The target was protein sll1483, from bacteria.

Target sequence: MKTAARIVAFTALTGFALGMPTVAMAEMETTEKSAVVSQAATDSAMTIVEVAAGNETFSTLVAAVKAADLVEALSAEGPFTVFAPTNDAFAALPAGTVESLLLPENKDKLVKILTYHVVPGKITAAQVQSGEVASLAGEALTFKVKDGKVKVNKATVISADVDASNGVIHVIDQVILPPM

Starting minibinder: SNFLISLANSAFMAVLYKYDEKEANGKLDDDSKEKFIKLIILHIRVIGAYKKGDIKEALKLYDEFLDVALEFISN

Here is the predicted structure of the unmutated complex.
């Protein structure tokens, strides 16, 4: 009951809701946004960050990238391959892990973890070969290809080849942590 | 319960959208950044509690998330 009333209040202030009347929402969004954002994620004219930002599945990753001040770096020409953990993948980390990484004194660690998910160059799922590949963090990722499945370290690619203007996104089911 | 996760994800997308608006308008101050960090943590905790089957804790955490989110969007 109390939560439902707060959802309605938040929805009214932000204009975000599935199945809600859209007239007021569209008017608010149009007024506050100078961009007539008519295109969804999946448009290859969009950078990796833009594609990820349009998809709620990556909303935690996008938030972490913003907190680490990495948006500009990942909006560069690249090309980049990004192994993108889902929100569920972040939630599966041990309690306190993300809280610690988001402390101001740990920003260098957050940057290292996020850039560990990034490989220079565009590597499609068909191009992945078993072996080691250097990440943007400098530490290597280990690729394993078996029976058409791709693993990156212990993470499994669950959806591959999400195209972007500056590279490609592969969706993974675990956050990848660099060696200590 | 699926409804809760859908709402939580949608609400967090709205937070990200507001973050971008604040940044574009030069209103992303230290207080806003601090609230944003808290919102990330709360969102992760809602999902985590739900996946463990602790719906009561997930709803409590979501209520806390909405309190901070309303402050964040109100400037």
């Amino acid at each position: 009951m109390k939560t439902a009333a707060r959802i309605v209040a938040f929805t009214a202030l932000t204009g975000f809701a599935l199945g809600m009347p859209t007239v007021a929402m569209a008017e608010m969004e149009t007024t506050e946004k100078s961009a007539v954002v008519s295109q969804a994620a999946t448009d290859s004219a969009m950078t990796i960050v833009e594609v990820a930002a349009g998809n709620e599945t990556f909303s935690t990753l996008v938030a972490a990238v913003k907190a680490a001040d990495l948006v500009e770096a990942l909006s560069a020409e690249g090309p980049f391959t990004v192994f993108a953990p889902t929100n569920d993948a972040f939630a599966a980390l041990p309690a306190g892990t993300v809280e610690s990484l988001l402390l101001p004194e740990n920003k260098d660690k957050l940057v290292k973890i996020l850039t560990y998910h990034v490989v220079p160059g565009k590597i499609t799922a068909a191009q992945v070969q078993s072996g080691e590949v250097a990440s943007l963090a400098g530490e290597a990722l280990t690729f394993k290809v078996k029976d058409g499945k791709v693993k990156v370290n212990k993470a499994t690619v669950i959806s591959a080849d999400v195209d972007a203007s500056n590279g490609v996104i592969h969706v993974i089911d675990q956050v990848i942590l660099p060696p200590m | 319960s699926n409804f809760l996760i859908s709402l939580a994800n949608s609400a967090f997308m709205a937070v990200l959208y507001k973050y971008d608006e604040k940044e574009a308008n030069g209103k992303l101050d230290d207080d806003s950044k601090e609230k944003f960090i808290k919102l990330i943590i709360l969102h992760i905790r809602v999902i985590g509690a739900y996946k463990k089957g602790d719906i009561k804790e997930a709803l409590k955490l979501y209520d806390e998330f909405l309190d901070v989110a309303l402050e964040f969007i109100s400037n």

All structures and binding effects described here were predicted by computation, and none was measured.

Round 1 tested G48A/A69Y on the starting design, the first template. Binder G48 had only grazed target A91, and A69 had packed on target F10. Under these substitutions, predicted affinity barely moved, and the template was kept. A48 packed on A91, and Y69 reached target T14 as well as F10. However, binder A14 and L70 lost F10, and I44 lost target F90, so the added bulk may simply have traded contacts.

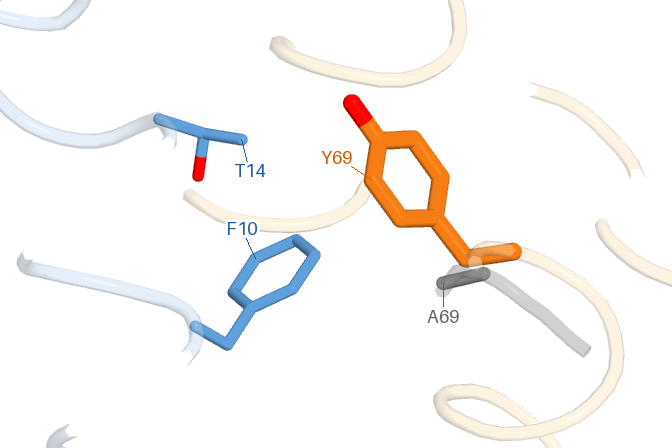
A69Y beside target F10 and T14, with the old side chain gray, the new one orange and target residues blue. These views use one predicted model apiece and draw its polar contacts as dashes; only those that persist from model to model count as bonds in the text.

Round 2 tested L70R/I73F in the binder's third helix. L70 had packed on target A9 and F10, and I73 on F10, L13 and T14. The pair rendered the binder less potent in the prediction and was dropped. Neither new residue held a steady contact, and binder A14 lost F10. Reduced cover of this largely nonpolar patch was the likely cost, though neither substitution could be blamed alone.

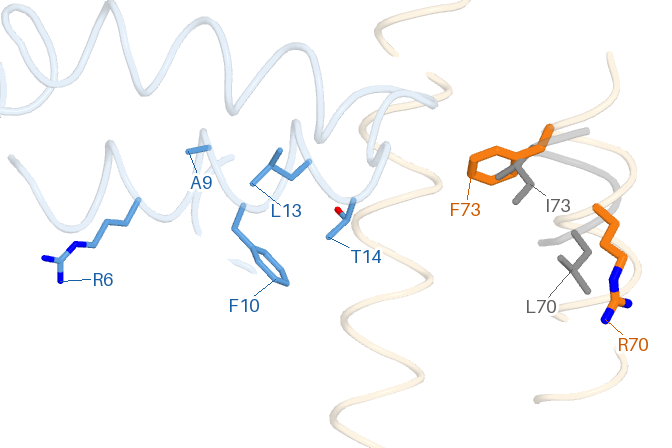
L70R/I73F with target A9, F10, L13 and T14.

Round 3 brought S10N/Y17W to the first helix. Binder S10 had brushed target F16, L18 and E56, while Y17 had packed on F16. The computed outcome, relative to the template, was a loss. N10 remained marginal, W17 found no steady partner, and binder L7 left target I7. The larger side chains may have seated the helix less well.

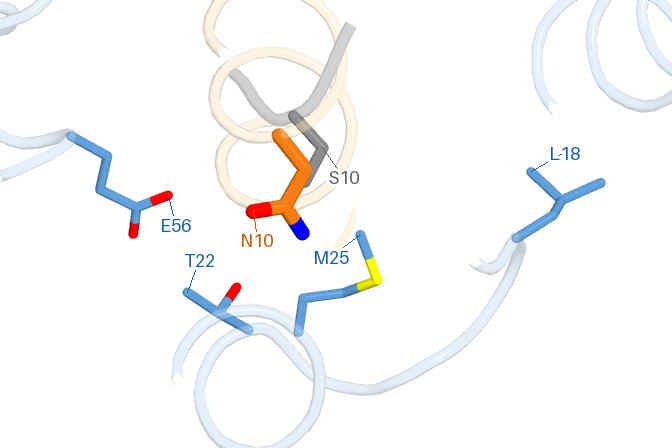
S10N with target L18, T22, M25 and E56.

Round 4 tested M13Y/R45Y. Binder M13 had packed on target N55 and E56, and R45 had scarcely touched target E99. The variant was predicted to be strongly affinity-lowering. Y13 packed on target T22, A53, G54 and E56 and hydrogen-bonded to the A53 backbone, while Y45 bonded to target E99 and the G96 backbone. Despite these additions, binder L7, F36 and I73 lost packing on target I7, K66 and L13, respectively. Accommodating the rings may have disturbed the wider fit.

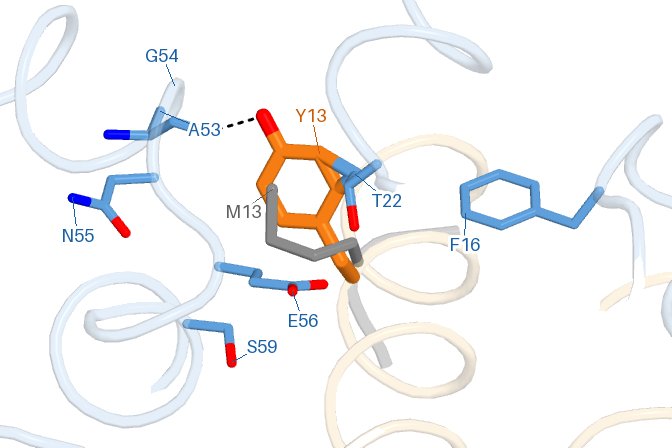
M13Y with target T22, A53, G54, N55 and E56.

Round 5 tested M13Q/D20Y, replacing the binder methionine that lay against target N55 and E56 and the aspartate that formed a salt bridge with target K66. With these substitutions, the modelled binder gripped the target far worse. It could not be placed with confidence, so no new contacts could be read. Losing the charge pair or methionine's nonpolar packing could each have contributed.

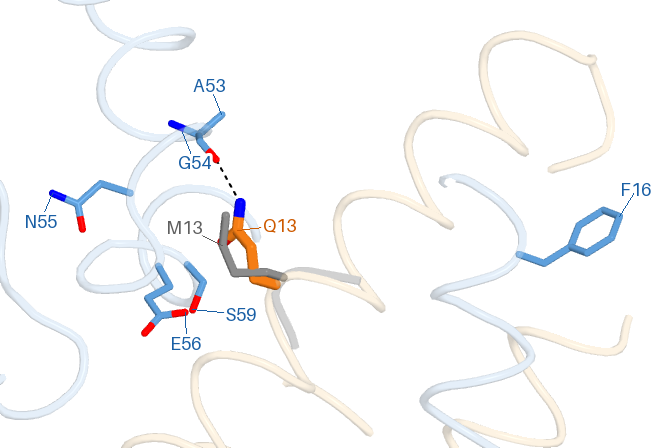
M13Q with target N55, E56 and neighboring residues.

Round 6 tested S6R/L70E. Binder S6 had no steady partner, and L70 had packed on target A9 and F10. Predicted affinity stayed about level, and the template stood. Binder R6 only skimmed target E56, and binder L59 picked up target T3. E70 kept the F10 packing and formed a salt bridge with target R6, which perhaps offset the loss of leucine.

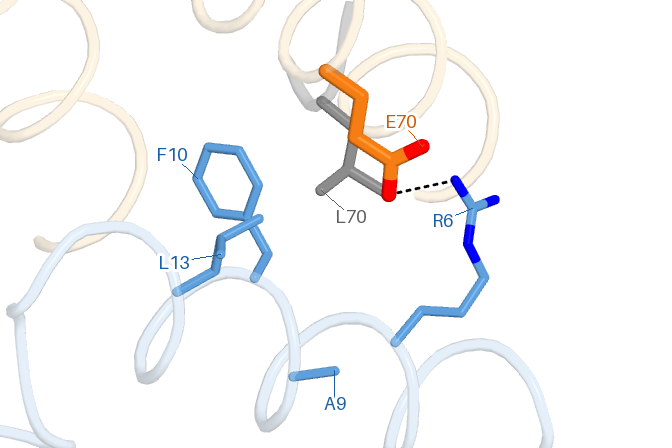
L70E with target R6, A9, F10 and L13.

Round 7 tested S10A/Y17K, again replacing the binder serine near target E56 and the tyrosine on target F16. This left the binder neither more nor less potent in the prediction, and it was not adopted. A10 stayed marginal, K17 made no steady contact, and binder I73 lost target L13. Y17's packing thus seemed dispensable, and its removal alone probably did not explain round 3.

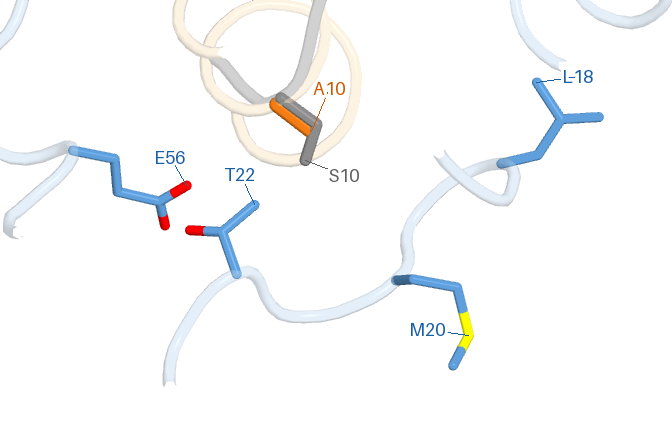
S10A with target L18, M20, T22 and E56.

Round 8 tested F12W/L16S. Binder F12 had packed on target S59 and A63, and L16 on S59, V62, A63 and K66. The computed outcome against the template was a large loss. No reliable bound arrangement emerged. Tryptophan may have crowded this target helix, while small, polar serine could hardly have covered the surface that leucine had buried.

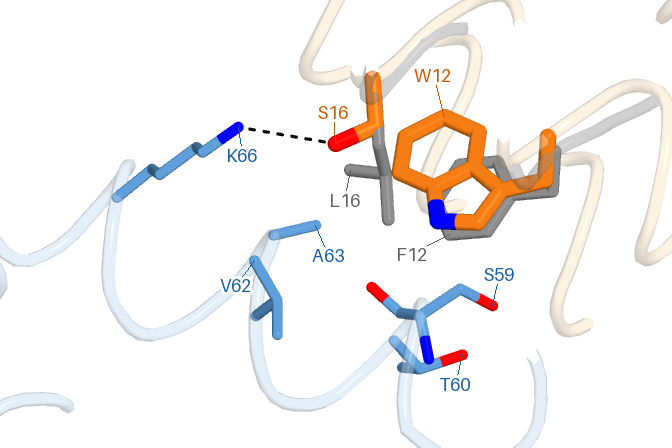
F12W/L16S with target S59, V62, A63 and K66.

Round 9 tested F12P/I41L. Binder F12 had rested on target S59 and A63, and I41 on target E99 and L102. This variant was classed as strongly affinity-lowering in the prediction. L41 kept its predecessor's partners and added target V98, but P12 barely reached S59, and binder L7 lost target I7. Proline was the likelier cause, since it removed the aromatic ring and tends to break helices, though it was not tested alone.

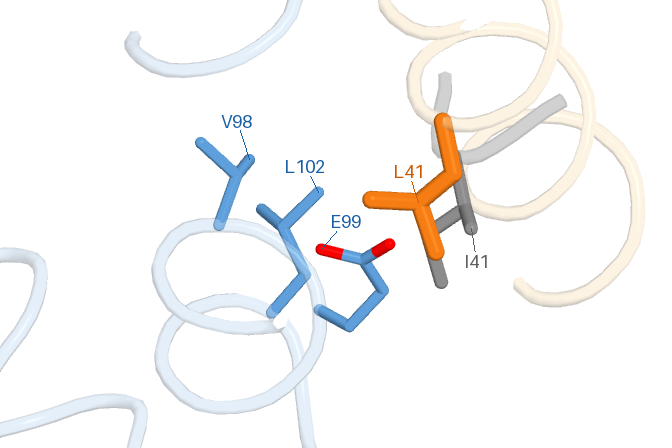
I41L with target V98, E99 and L102.

Round 10 tested I37R/H43K in the second helix. Binder I37 had packed on target L102, and H43 had only brushed target S59, T60 and N87. With this pair, the binder was predicted to grip better, and the variant became the template. R37 packed on both L102 and target P104, and K43 hydrogen-bonded to S59, T60 and N87, although binder I47 lost N87. Long, flexible side chains plausibly reached further across the surface, but their individual shares were unresolved.

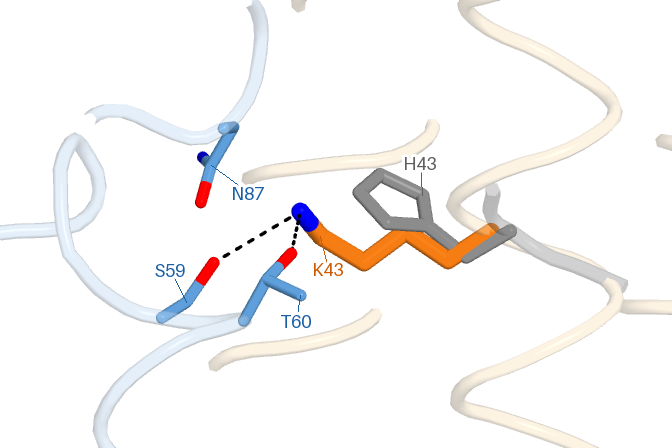
H43K with target S59, T60 and N87.

Round 11 added I41T/I44T to that template. Binder I41 had packed on target E99 and L102, and I44 on target T60, F90, A91 and V98. Predicted affinity moved upward, and both substitutions were carried forward. T41 kept only E99 and T44 only A91. Binder K43 also lost its bond to N87, and L66 lost target I7 and F10. The contacts did not explain the gain, though smaller, more polar side chains might have eased the fit.

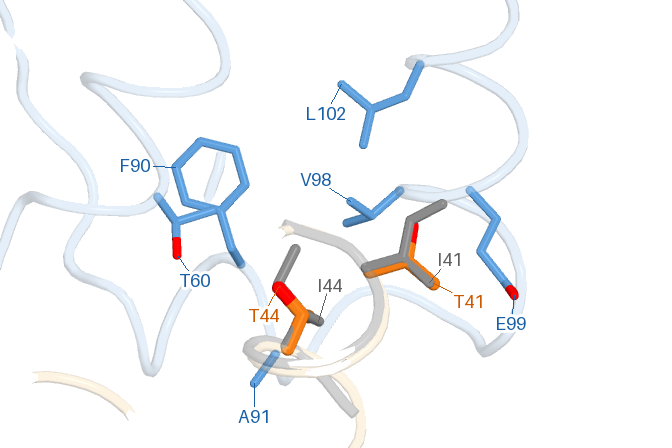
I41T/I44T with target T60, F90, A91, V98, E99 and L102.

Round 12 tested L66E/L70V. In the new template, binder L66 had packed on target R6, and L70 on target F10. The substitutions left predicted potency about the same and were not kept. E66 retained the R6 packing and added a salt bridge to it and a hydrogen bond to the target I7 backbone, while V70 still met F10. The cost of taking glutamate out of water may have cancelled the benefit of its new bonds.

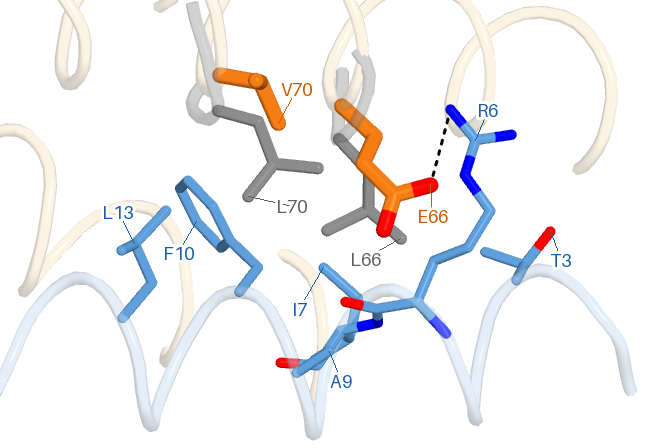
L66E/L70V with target R6, I7 and F10.

Round 13 tested L7M/K43H, the latter restoring the starting residue. Binder L7 had by then only grazed target I7, and K43 had hydrogen-bonded to target S59 and T60. Against the template, the computed outcome was a wash, so nothing was carried forward. M7 brushed target L18, and H43 gave up the hydrogen bonds but packed on target N87. Binder I47 regained N87, D63 bonded to target T3, and D67 packed on target R6. Lysine's bonds appeared replaceable, which cautioned against crediting them alone for round 10.

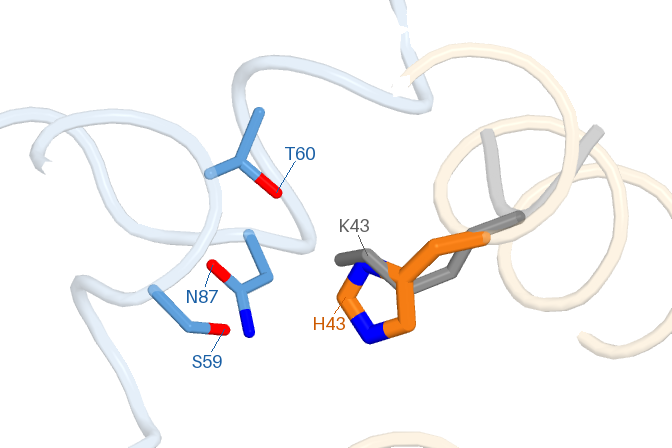
K43H with target S59, T60 and N87.

Round 14 tested A49H/K60R, at binder positions that had no steady target contact. The variant was predicted to be affinity-preserving, and the template stayed. Neither H49 nor R60 engaged the target, which probably explained the lack of effect.

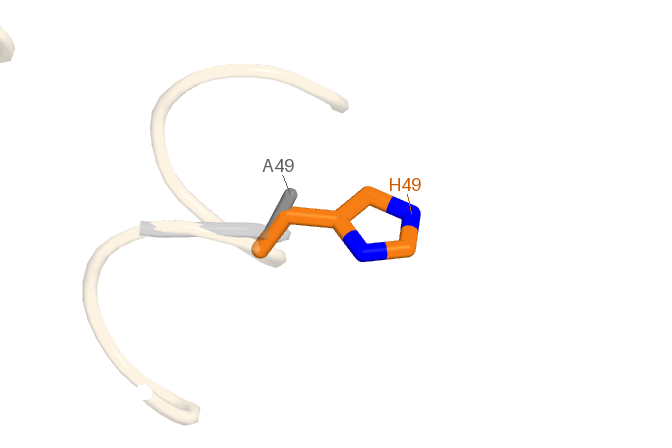
A49H, with no target residue near enough to be drawn.

Round 15 tested A14V/S74A. Binder A14 had packed on target F10, T14 and F16, and S74 had just touched target L13. The modelled binder gripped about as well as the template and did not replace it. V14 kept only F10, A74 had no steady partner, and binder L66 regained F10. The packing seemed to have been redistributed with little net effect.

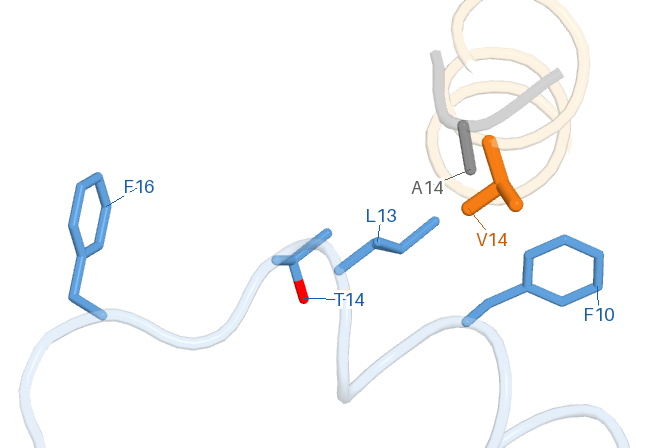
A14V with target F10, L13, T14 and F16.

The best design was the round 11 template, carrying I37R/I41T/H43K/I44T. It was predicted to bind better than the start, and its interface was modelled with confidence.

Final sequence: SNFLISLANSAFMAVLYKYDEKEANGKLDDDSKEKFRKLITLKTRVIGAYKKGDIKEALKLYDEFLDVALEFISN

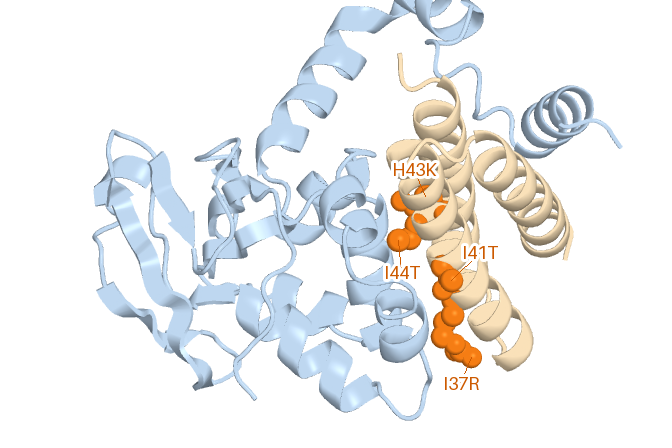
The whole final complex, with the target pale blue, the binder pale orange and the side chains changed from the start as orange spheres.

Overall, the predictions favored keeping the binder's first helix anchored: aromatic F12 and aliphatic L16 on the target surface from S59 to K66, flexible M13 against target N55 and E56, and acidic D20 opposite K66. Every variant that altered these positions fared far worse, although substitutions always came in pairs. In the second helix, the predictions favored long R37 over target L102 and P104, lysine or histidine at 43, and small, polar threonines at 41 and 44. Binder F36 and I40 supplied nonpolar packing on target A63, and K51 paired with target D88.

In the third helix, the favored design kept acidic D63 and D67 beside target R6 and nonpolar cover over target F10, with leucine, valine or glutamate tolerated at binder position 70. The predictions argued against uncovering that patch, putting proline at 12, or introducing larger rings at 12 and 13. Extra contacts or salt bridges did not by themselves ensure better predicted binding.